Researcher: The target is a Clostridia protein with a ribosomal protein eL8/eL30/eS12/Gadd45 domain: MEIKNNTRLYGMLGFAMRAGRVIIGTEIVCSSMSRRGKDSPKLVLVSFTASAGTKKKVLTKSEFYHIDCIVIDIDSGELGRLLGKTYAPTVIAITDERFADEIKRAIGSDNQGGDQ

The starting binder is an antibody Fv: VH: DVQLQESGPSLVKPSQTLSLTCSVTGDSITDGFWSWIRKFPGNRLEYMGYVFPTGHTEYNPSLKSRISITRDTSKNQYYLDLNSVTTEDTATYYCANLWLDYWGQGTLVTVSA VL: DIVLTQSPATLSVTPGNSVSLSCRASQSVYELLHWYQQKSHESPRLLIKYATELESGIPSRFSGSGSGTDFTLSINSVETEDFGMYFCQQSSWFLATFGGGTKLEIK

Predicted starting complex, target first:
Amino acid sequence: MEIKNNTRLYGMLGFAMRAGRVIIGTEIVCSSMSRRGKDSPKLVLVSFTASAGTKKKVLTKSEFYHIDCIVIDIDSGELGRLLGKTYAPTVIAITDERFADEIKRAIGSDNQGGDQ
Amino acid sequence: DVQLQESGPSLVKPSQTLSLTCSVTGDSITDGFWSWIRKFPGNRLEYMGYVFPTGHTEYNPSLKSRISITRDTSKNQYYLDLNSVTTEDTATYYCANLWLDYWGQGTLVTVSA
Amino acid sequence: DIVLTQSPATLSVTPGNSVSLSCRASQSVYELLHWYQQKSHESPRLLIKYATELESGIPSRFSGSGSGTDFTLSINSVETEDFGMYFCQQSSWFLATFGGGTKLEIK
Repeated sequence: MEIKNNTRLYGMLGFAMRAGRVIIGTEIVCSSMSRRGKDSPKLVLVSFTASAGTKKKVLTKSEFYHIDCIVIDIDSGELGRLLGKTYAPTVIAITDERFADEIKRAIGSDNQGGDQ
Repeated sequence: DVQLQESGPSLVKPSQTLSLTCSVTGDSITDGFWSWIRKFPGNRLEYMGYVFPTGHTEYNPSLKSRISITRDTSKNQYYLDLNSVTTEDTATYYCANLWLDYWGQGTLVTVSA
Repeated sequence: DIVLTQSPATLSVTPGNSVSLSCRASQSVYELLHWYQQKSHESPRLLIKYATELESGIPSRFSGSGSGTDFTLSINSVETEDFGMYFCQQSSWFLATFGGGTKLEIK
């Protein structure tokens, strides 16, 4: 099966999920931002299909807690499928620093024509 | 600093199971990703598989039916079992982290009758 | 599987001269290509990560370039301790694959 140009990002997200290093859901991610240590969010990802209000809330809270937050070019339906969910989450967090770094690099590599 | 050390037999007979231990110091094996790599005569390197913090494993498809990677968290060790070996499994075996920036010293295993 | 093809298989060089080693991927690995040195009876040693980033403690005569499918490791003014095997390794899939290696030897 041929894999798309953003295969690296999808692969890293799937791997982080199988490793138990993903928090899923806007409310859970936001409430987790005050955590410390190994279970704390290291990178927050927001689907471009999230509402403007959701994007603003998550970005603002991430900035307050000094957590990197990136809007990604994956719609919430595709994000749900990737994570093995029956619903369409718009916000997730990565809780492992090495996975977060690899995901940021994958986003940078693929972000030739991405959003502002 | 994280240190990895391989141990196990240097000689295994064909059709037997090759069993190796990696002892990890300087980090908890439940918090990281740990892997096995081997180097054949002729210098070819092969990534064999790894174990997740959750205990799940991923294996090279070429080894899928023969390989098992397990952990003993009380000893901070993880293991390689390779079943039904042949002389083509003769190699130097390395333990390493997933990111391949920490390697053990390697242990040569010869498969010979 | 992503195949990494290294060339040349063997490179003979007089110390003081500069060399370039090639690694070609069968499909794009973006910048997720790393270079290792392995001397006889030693573990692989990371030299260059993410195509161009020099690992801490590695001499500045080593450098890396490339992205996508074509990558180069360069050694300016080869020293006698540089002889040995060089491997490229891709991490775009979590089951990493390695190139076949280039042996750097004294001419």

What does the site look like?

Modeller: Its helices present a hydrophobic patch of M12, F15, A19 and F99, along with charged R8, R18, R98, E102 and R105. Loops add R21, K38 and D96. Target residues have no prefix, while H: and L: mark the antibody's heavy and light chains, each numbered sequentially. All structures and outcomes here come from computing and comparing interfaces, not from measurement.

Researcher: Tell me whether F to E at position H:33 gains or loses affinity for the target.

Modeller: It loses predicted affinity. H:F33 rests against A19 and F99. The glutamate keeps F99 and forms a salt bridge with R21, but gives up A19 and sits near the negative D96. Repulsion and lost hydrophobic contact may outweigh the new bridge.

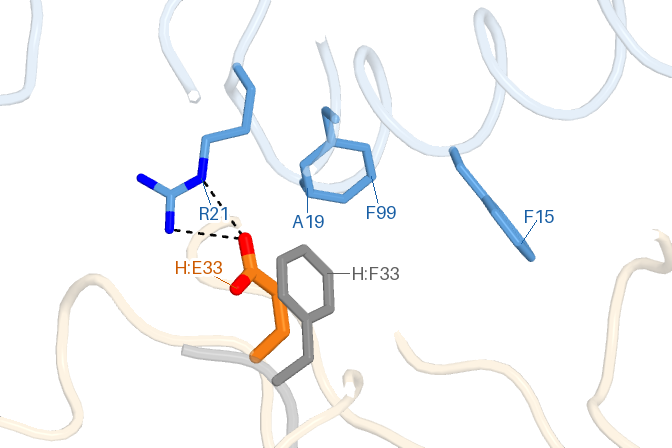
F to E at position H:33, with the old side chain gray, the new one orange, and target F15, A19, R21 and F99 blue. These views use one predicted model apiece and draw its polar contacts as dashes; some don't hold up in repeat predictions, and the text doesn't count them.

Researcher: Would the binder bind better or worse after D to G at position H:101 together with Y to N at position L:30?

Modeller: Far worse, by prediction. H:D101 pairs with R98, while L:Y30 hydrogen-bonds to the N5 backbone and lies against R8 and S109. The variant cannot be placed reliably on the target, and this trial alone cannot divide the blame.

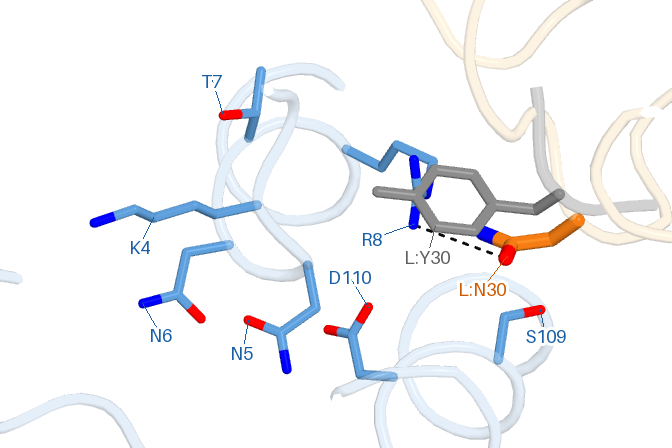
Y to N at position L:30, with target N5, R8 and S109.

Researcher: Could H to N at position H:56 weaken the interaction?

Modeller: Unlikely; predicted binding stays similar. The histidine only grazes R18 and the asparagine makes no lasting contact, so there seems little to lose. A salt bridge appears between H:D31 and R21, but the starting design remains the current lead.

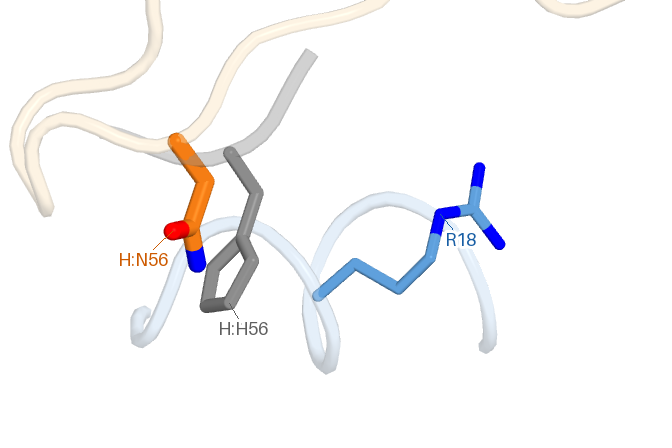
H to N at position H:56, beside target R18.

Researcher: Does Y to V at position H:50 gain or lose affinity?

Modeller: Neither; modelled affinity is about unchanged, and the mutation is not kept. The tyrosine touches F15, which the shorter valine does not steadily reach. H:F52, H:L98 and L:F94 also cover F15, perhaps making this contact dispensable.

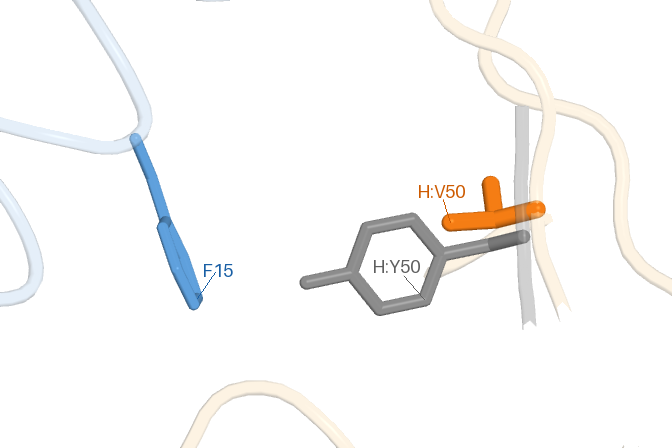
Y to V at position H:50, beside target F15.

Researcher: Would binding be better or worse after D to G at position H:101 alone?

Modeller: Far worse in the prediction, with no dependable binding pose. This mutation is enough for a large loss without any change at L:30. Glycine removes the carboxylate that pairs with R98, and may also loosen CDR-H3, the loop that holds H:W99 against R98, F99 and E102.

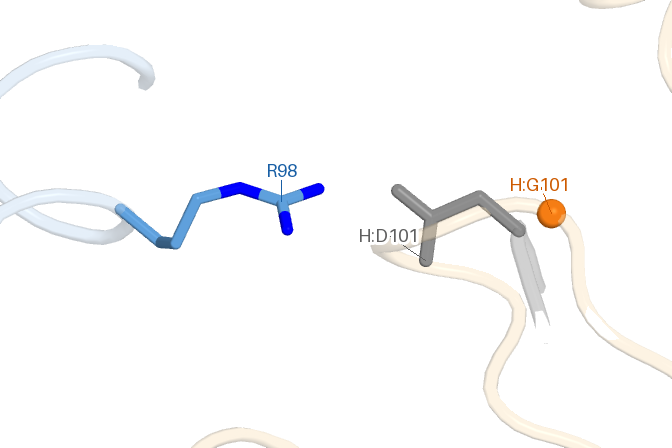
D to G at position H:101, with the variant overlaid on the earlier design's pose near target R98.

Researcher: Could L to S at position L:32 weaken the interaction?

Modeller: Unlikely; it is predicted to strengthen it, and this variant becomes the current lead. Leucine merely leans on R8, whereas serine hydrogen-bonds to it. L:W93 also reaches R8, and L:E31 trades a hydrogen bond to S109 for a salt bridge with R105, though H:T54 slips off A19. A small polar side chain seems to suit the arginine and may let its neighbours settle closer.

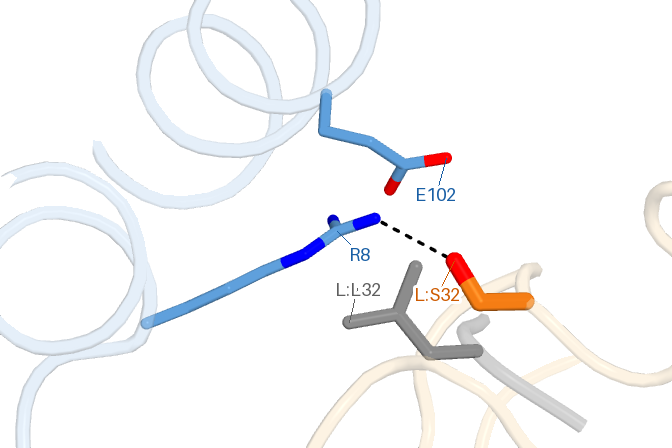
L to S at position L:32, with target R8 and E102.

Researcher: On this new lead, tell me whether H to N at position H:56 gains or loses affinity.

Modeller: Neither; computed affinity is much the same. Both side chains only brush R18, which suggests a peripheral position. The histidine stays.

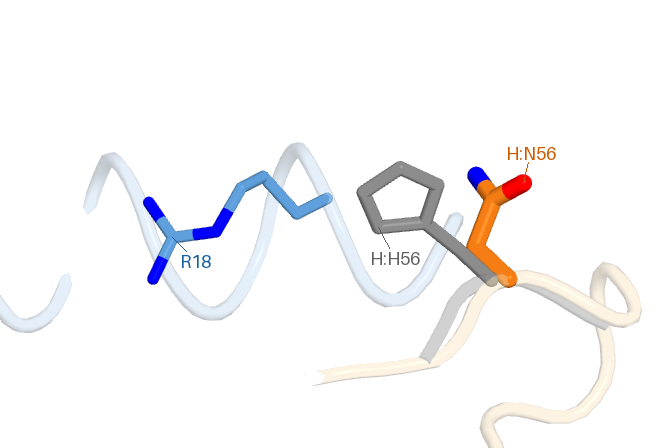
H to N at position H:56, next to target R18.

Researcher: Would the binder do better or worse with S to D at position L:32 and Y to D at position L:50?

Modeller: Predicted binding is far worse. In the current lead, L:S32 bonds to R8, and L:Y50 hydrogen-bonds to E102 while lying against it and R105. The variant has no trustworthy pose. Two added carboxylates might repel E102, but their effects cannot be separated.

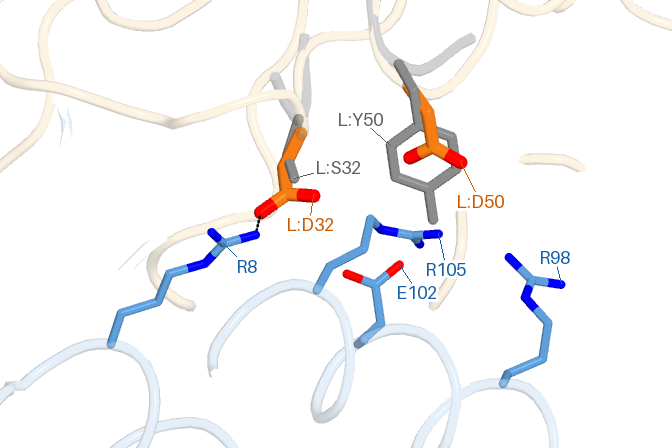
S to D at position L:32 and Y to D at position L:50, with target R8, R98, E102 and R105.

Researcher: Could P to H at position H:53 weaken the interaction?

Modeller: Yes, it is expected to. The proline sits against R21, while histidine finds no stable partner. H:F52 shifts from F15 and R18 to R21, and H:D31 loses its backbone hydrogen bond to R21, although H:H56 gains a bond to the R18 backbone. Proline may shape CDR-H2 so that it covers the hydrophobic patch.

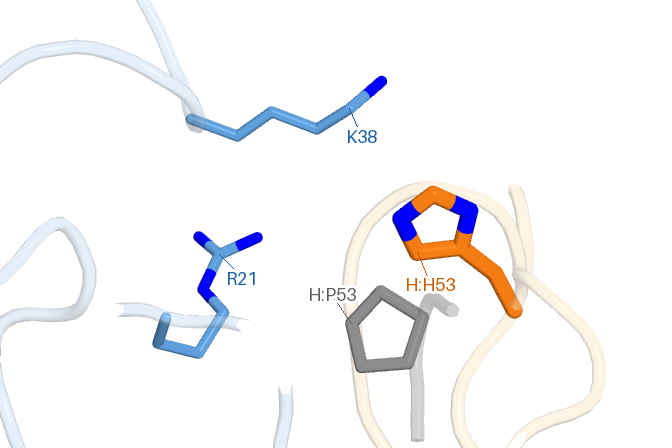
P to H at position H:53, with the old binder overlaid on the new pose near target R21 and K38.

Researcher: Does Y to E at position L:50 gain or lose affinity?

Modeller: It loses a great deal of predicted affinity. Glutamate forms a salt bridge with R105, but replaces the tyrosine's hydrogen bond to E102 with a meeting of like charges. L:E31 also loses its bridges to R8 and R105. An acid appears ill suited beside E102, which would also fit the aspartate trial.

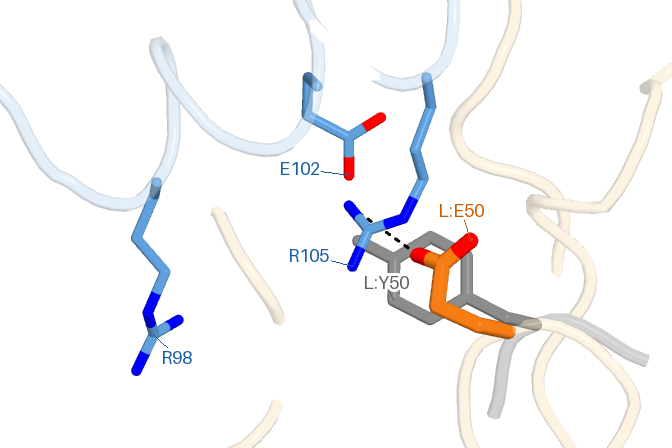
Y to E at position L:50, with target R98, E102 and R105.

Researcher: Would binding be better or worse after F to Y at position H:52 plus L to M at position H:98?

Modeller: Worse, according to the prediction. Tyrosine keeps the phenylalanine's contacts with F15, R18 and A19. Methionine gives up the leucine's hold on F15 and only skims F99. H:Y50 leaves F15 too, while H:T54 gains A19 and L:F94 gains M12. Thinner coverage of F15 is a plausible cause, but neither mutation is isolated.

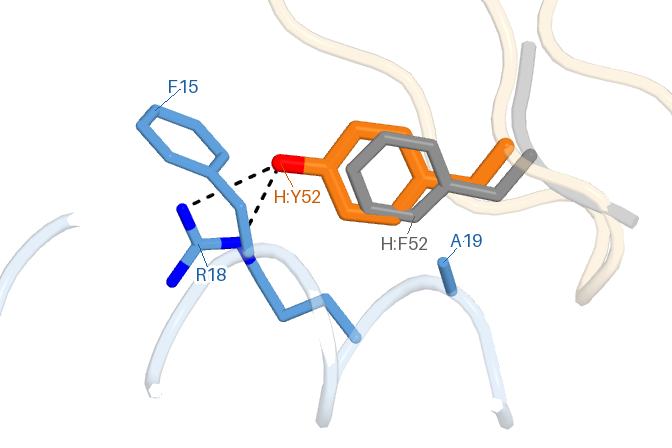
F to Y at position H:52, with target F15, R18 and A19.

Researcher: Could F to Y at position H:52 weaken the interaction when paired with Y to F at position L:30?

Modeller: Yes, the predicted weakening is large. One mutation adds a hydroxyl where H:F52 meets F15, R18 and A19, and the other removes one where L:Y30 meets R8 and S109. No reliable pose emerges to explain the loss. Tyrosine at H:52 features in both of these unfavorable pairs, which makes it a suspect without proving it responsible.

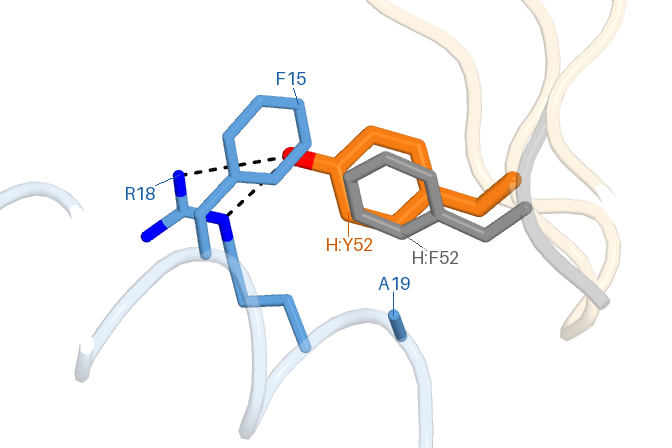
F to Y at position H:52, shown against target F15, R18 and A19.

Researcher: Tell me whether F to L at position H:52 gains or loses affinity.

Modeller: It gains predicted affinity and joins L:S32 in the current lead. Leucine touches the same F15, R18 and A19. H:T54 regains A19 and H:F33 reaches D96, although H:E58 loses its salt bridge with R18. The smaller, still nonpolar side chain may let the loop fit more snugly on the helix.

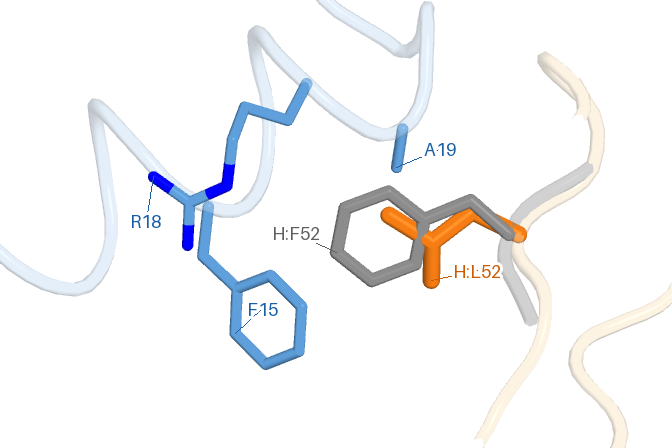
F to L at position H:52, with target F15, R18 and A19.

Researcher: Would the binder bind better or worse after T to S at position H:54?

Modeller: Far worse, as modelled. Both residues hydrogen-bond to the R18 backbone, but serine lacks threonine's methyl group and loses contact with A19. That methyl may fill a small gap and steady the hydroxyl, though the contacts only partly explain so large a drop.

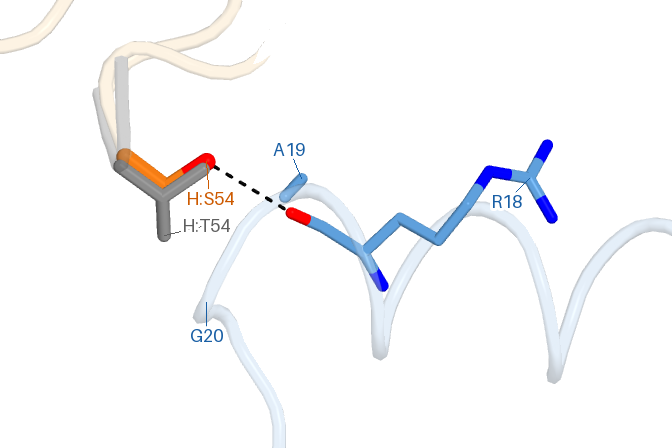
T to S at position H:54, with target R18, A19 and G20.

Researcher: Could Y to N at position H:50 weaken the interaction?

Modeller: Yes, weaker binding is predicted. Asparagine scarcely reaches F15, where the tyrosine rests, and H:E58 now contacts F15 and pairs with R18. Valine is tolerated in the starting design, so losing the ring is probably not the whole reason. A polar amide may suit this hydrophobic spot poorly, or the ring may matter more now that H:52 is smaller.

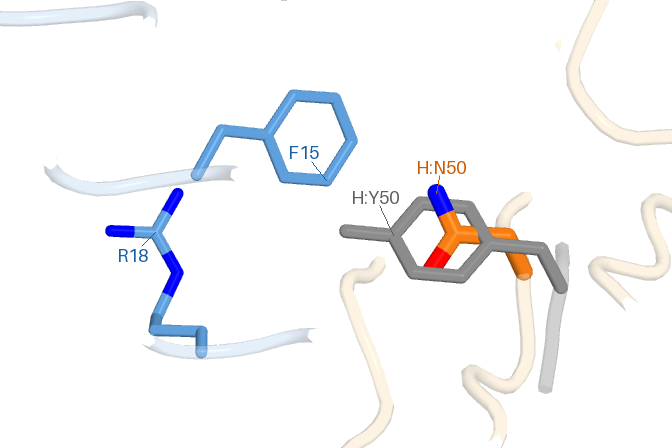
Y to N at position H:50, with target F15 and R18.

Researcher: Does F to E at position H:33, combined with F to L at position L:94, gain or lose affinity?

Modeller: It gains computed affinity, and both mutations enter the current lead. Where H:F33 touches A19, R21, D96 and F99, glutamate bridges to R21 and keeps F99, still with a like charge nearby in D96. H:P53 loses contact with R21. At L:94, leucine gives up F15 and has no regular partner, but neighbouring L:W93 spreads over G11, M12 and F15, perhaps using the freed space.

The same glutamate alone is unfavorable in the starting design. Since L:32 and H:52 also differ here, the gain cannot be assigned to L:94 alone.

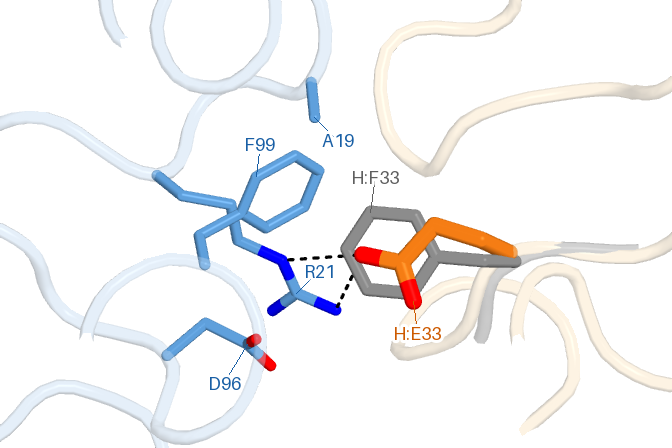
F to E at position H:33, with target A19, R21, D96 and F99.

Researcher: Would binding be better or worse after D to Q at position H:31?

Modeller: Neither; it is expected to be similar, so aspartate stays. Glutamine loses the salt bridge with K38 but still lies against it and keeps the backbone hydrogen bond to R21. The charge pair seems to add little, perhaps because it is exposed to water.

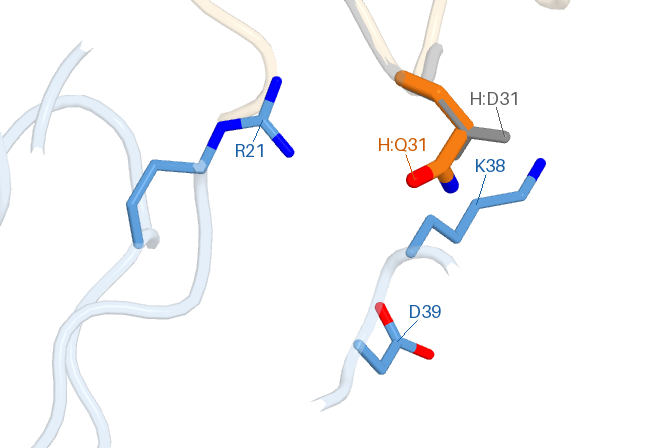
D to Q at position H:31, with target R21, K38 and D39.

Researcher: Which design comes out best overall?

Modeller: The one carrying L to S at position L:32, F to L at position H:52, F to E at position H:33 and F to L at position L:94. It is predicted to bind far better than the start, with a confidently modelled interface: VH: DVQLQESGPSLVKPSQTLSLTCSVTGDSITDGEWSWIRKFPGNRLEYMGYVLPTGHTEYNPSLKSRISITRDTSKNQYYLDLNSVTTEDTATYYCANLWLDYWGQGTLVTVSA VL: DIVLTQSPATLSVTPGNSVSLSCRASQSVYESLHWYQQKSHESPRLLIKYATELESGIPSRFSGSGSGTDFTLSINSVETEDFGMYFCQQSSWLLATFGGGTKLEIK

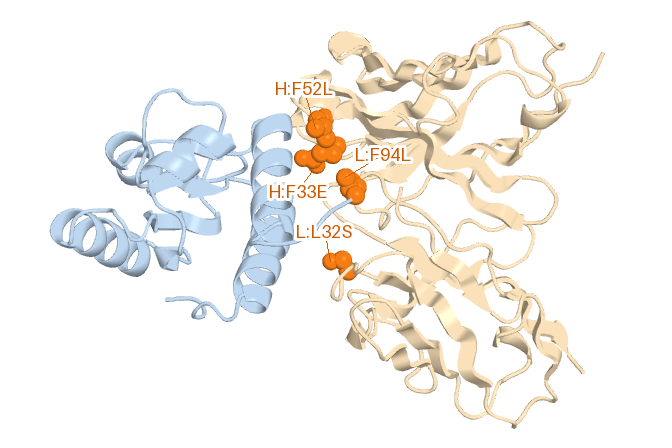
The whole final complex, with the target pale blue, the binder pale orange and the side chains that differ from the start as orange spheres.

Researcher: What does this target want from a binder?

Modeller: The predictions favor closely fitted nonpolar cover for F15 and A19, with leucine at H:52, proline at H:53 and threonine at H:54, which supplies both a hydrogen bond and a methyl group. H:L98, H:W99 and L:W93 complete the cover of the hydrophobic patch, though none is tested alone. Around it, they favor aspartate at H:101 for R98, a small hydrogen-bonding serine at L:32 for R8, and tyrosine at L:50 for E102 and R105. Glutamate at H:33, facing R21, is favored only in the later design with leucine at L:94. H:31 and H:56 tolerate the polar replacements tried.

The predictions argue against glycine at H:101, serine at H:54, histidine at H:53, asparagine at H:50 and, less certainly, tyrosine at H:52. They also disfavor an acid at L:50: even on this arginine-rich surface, a new salt bridge may not pay for a like charge next door.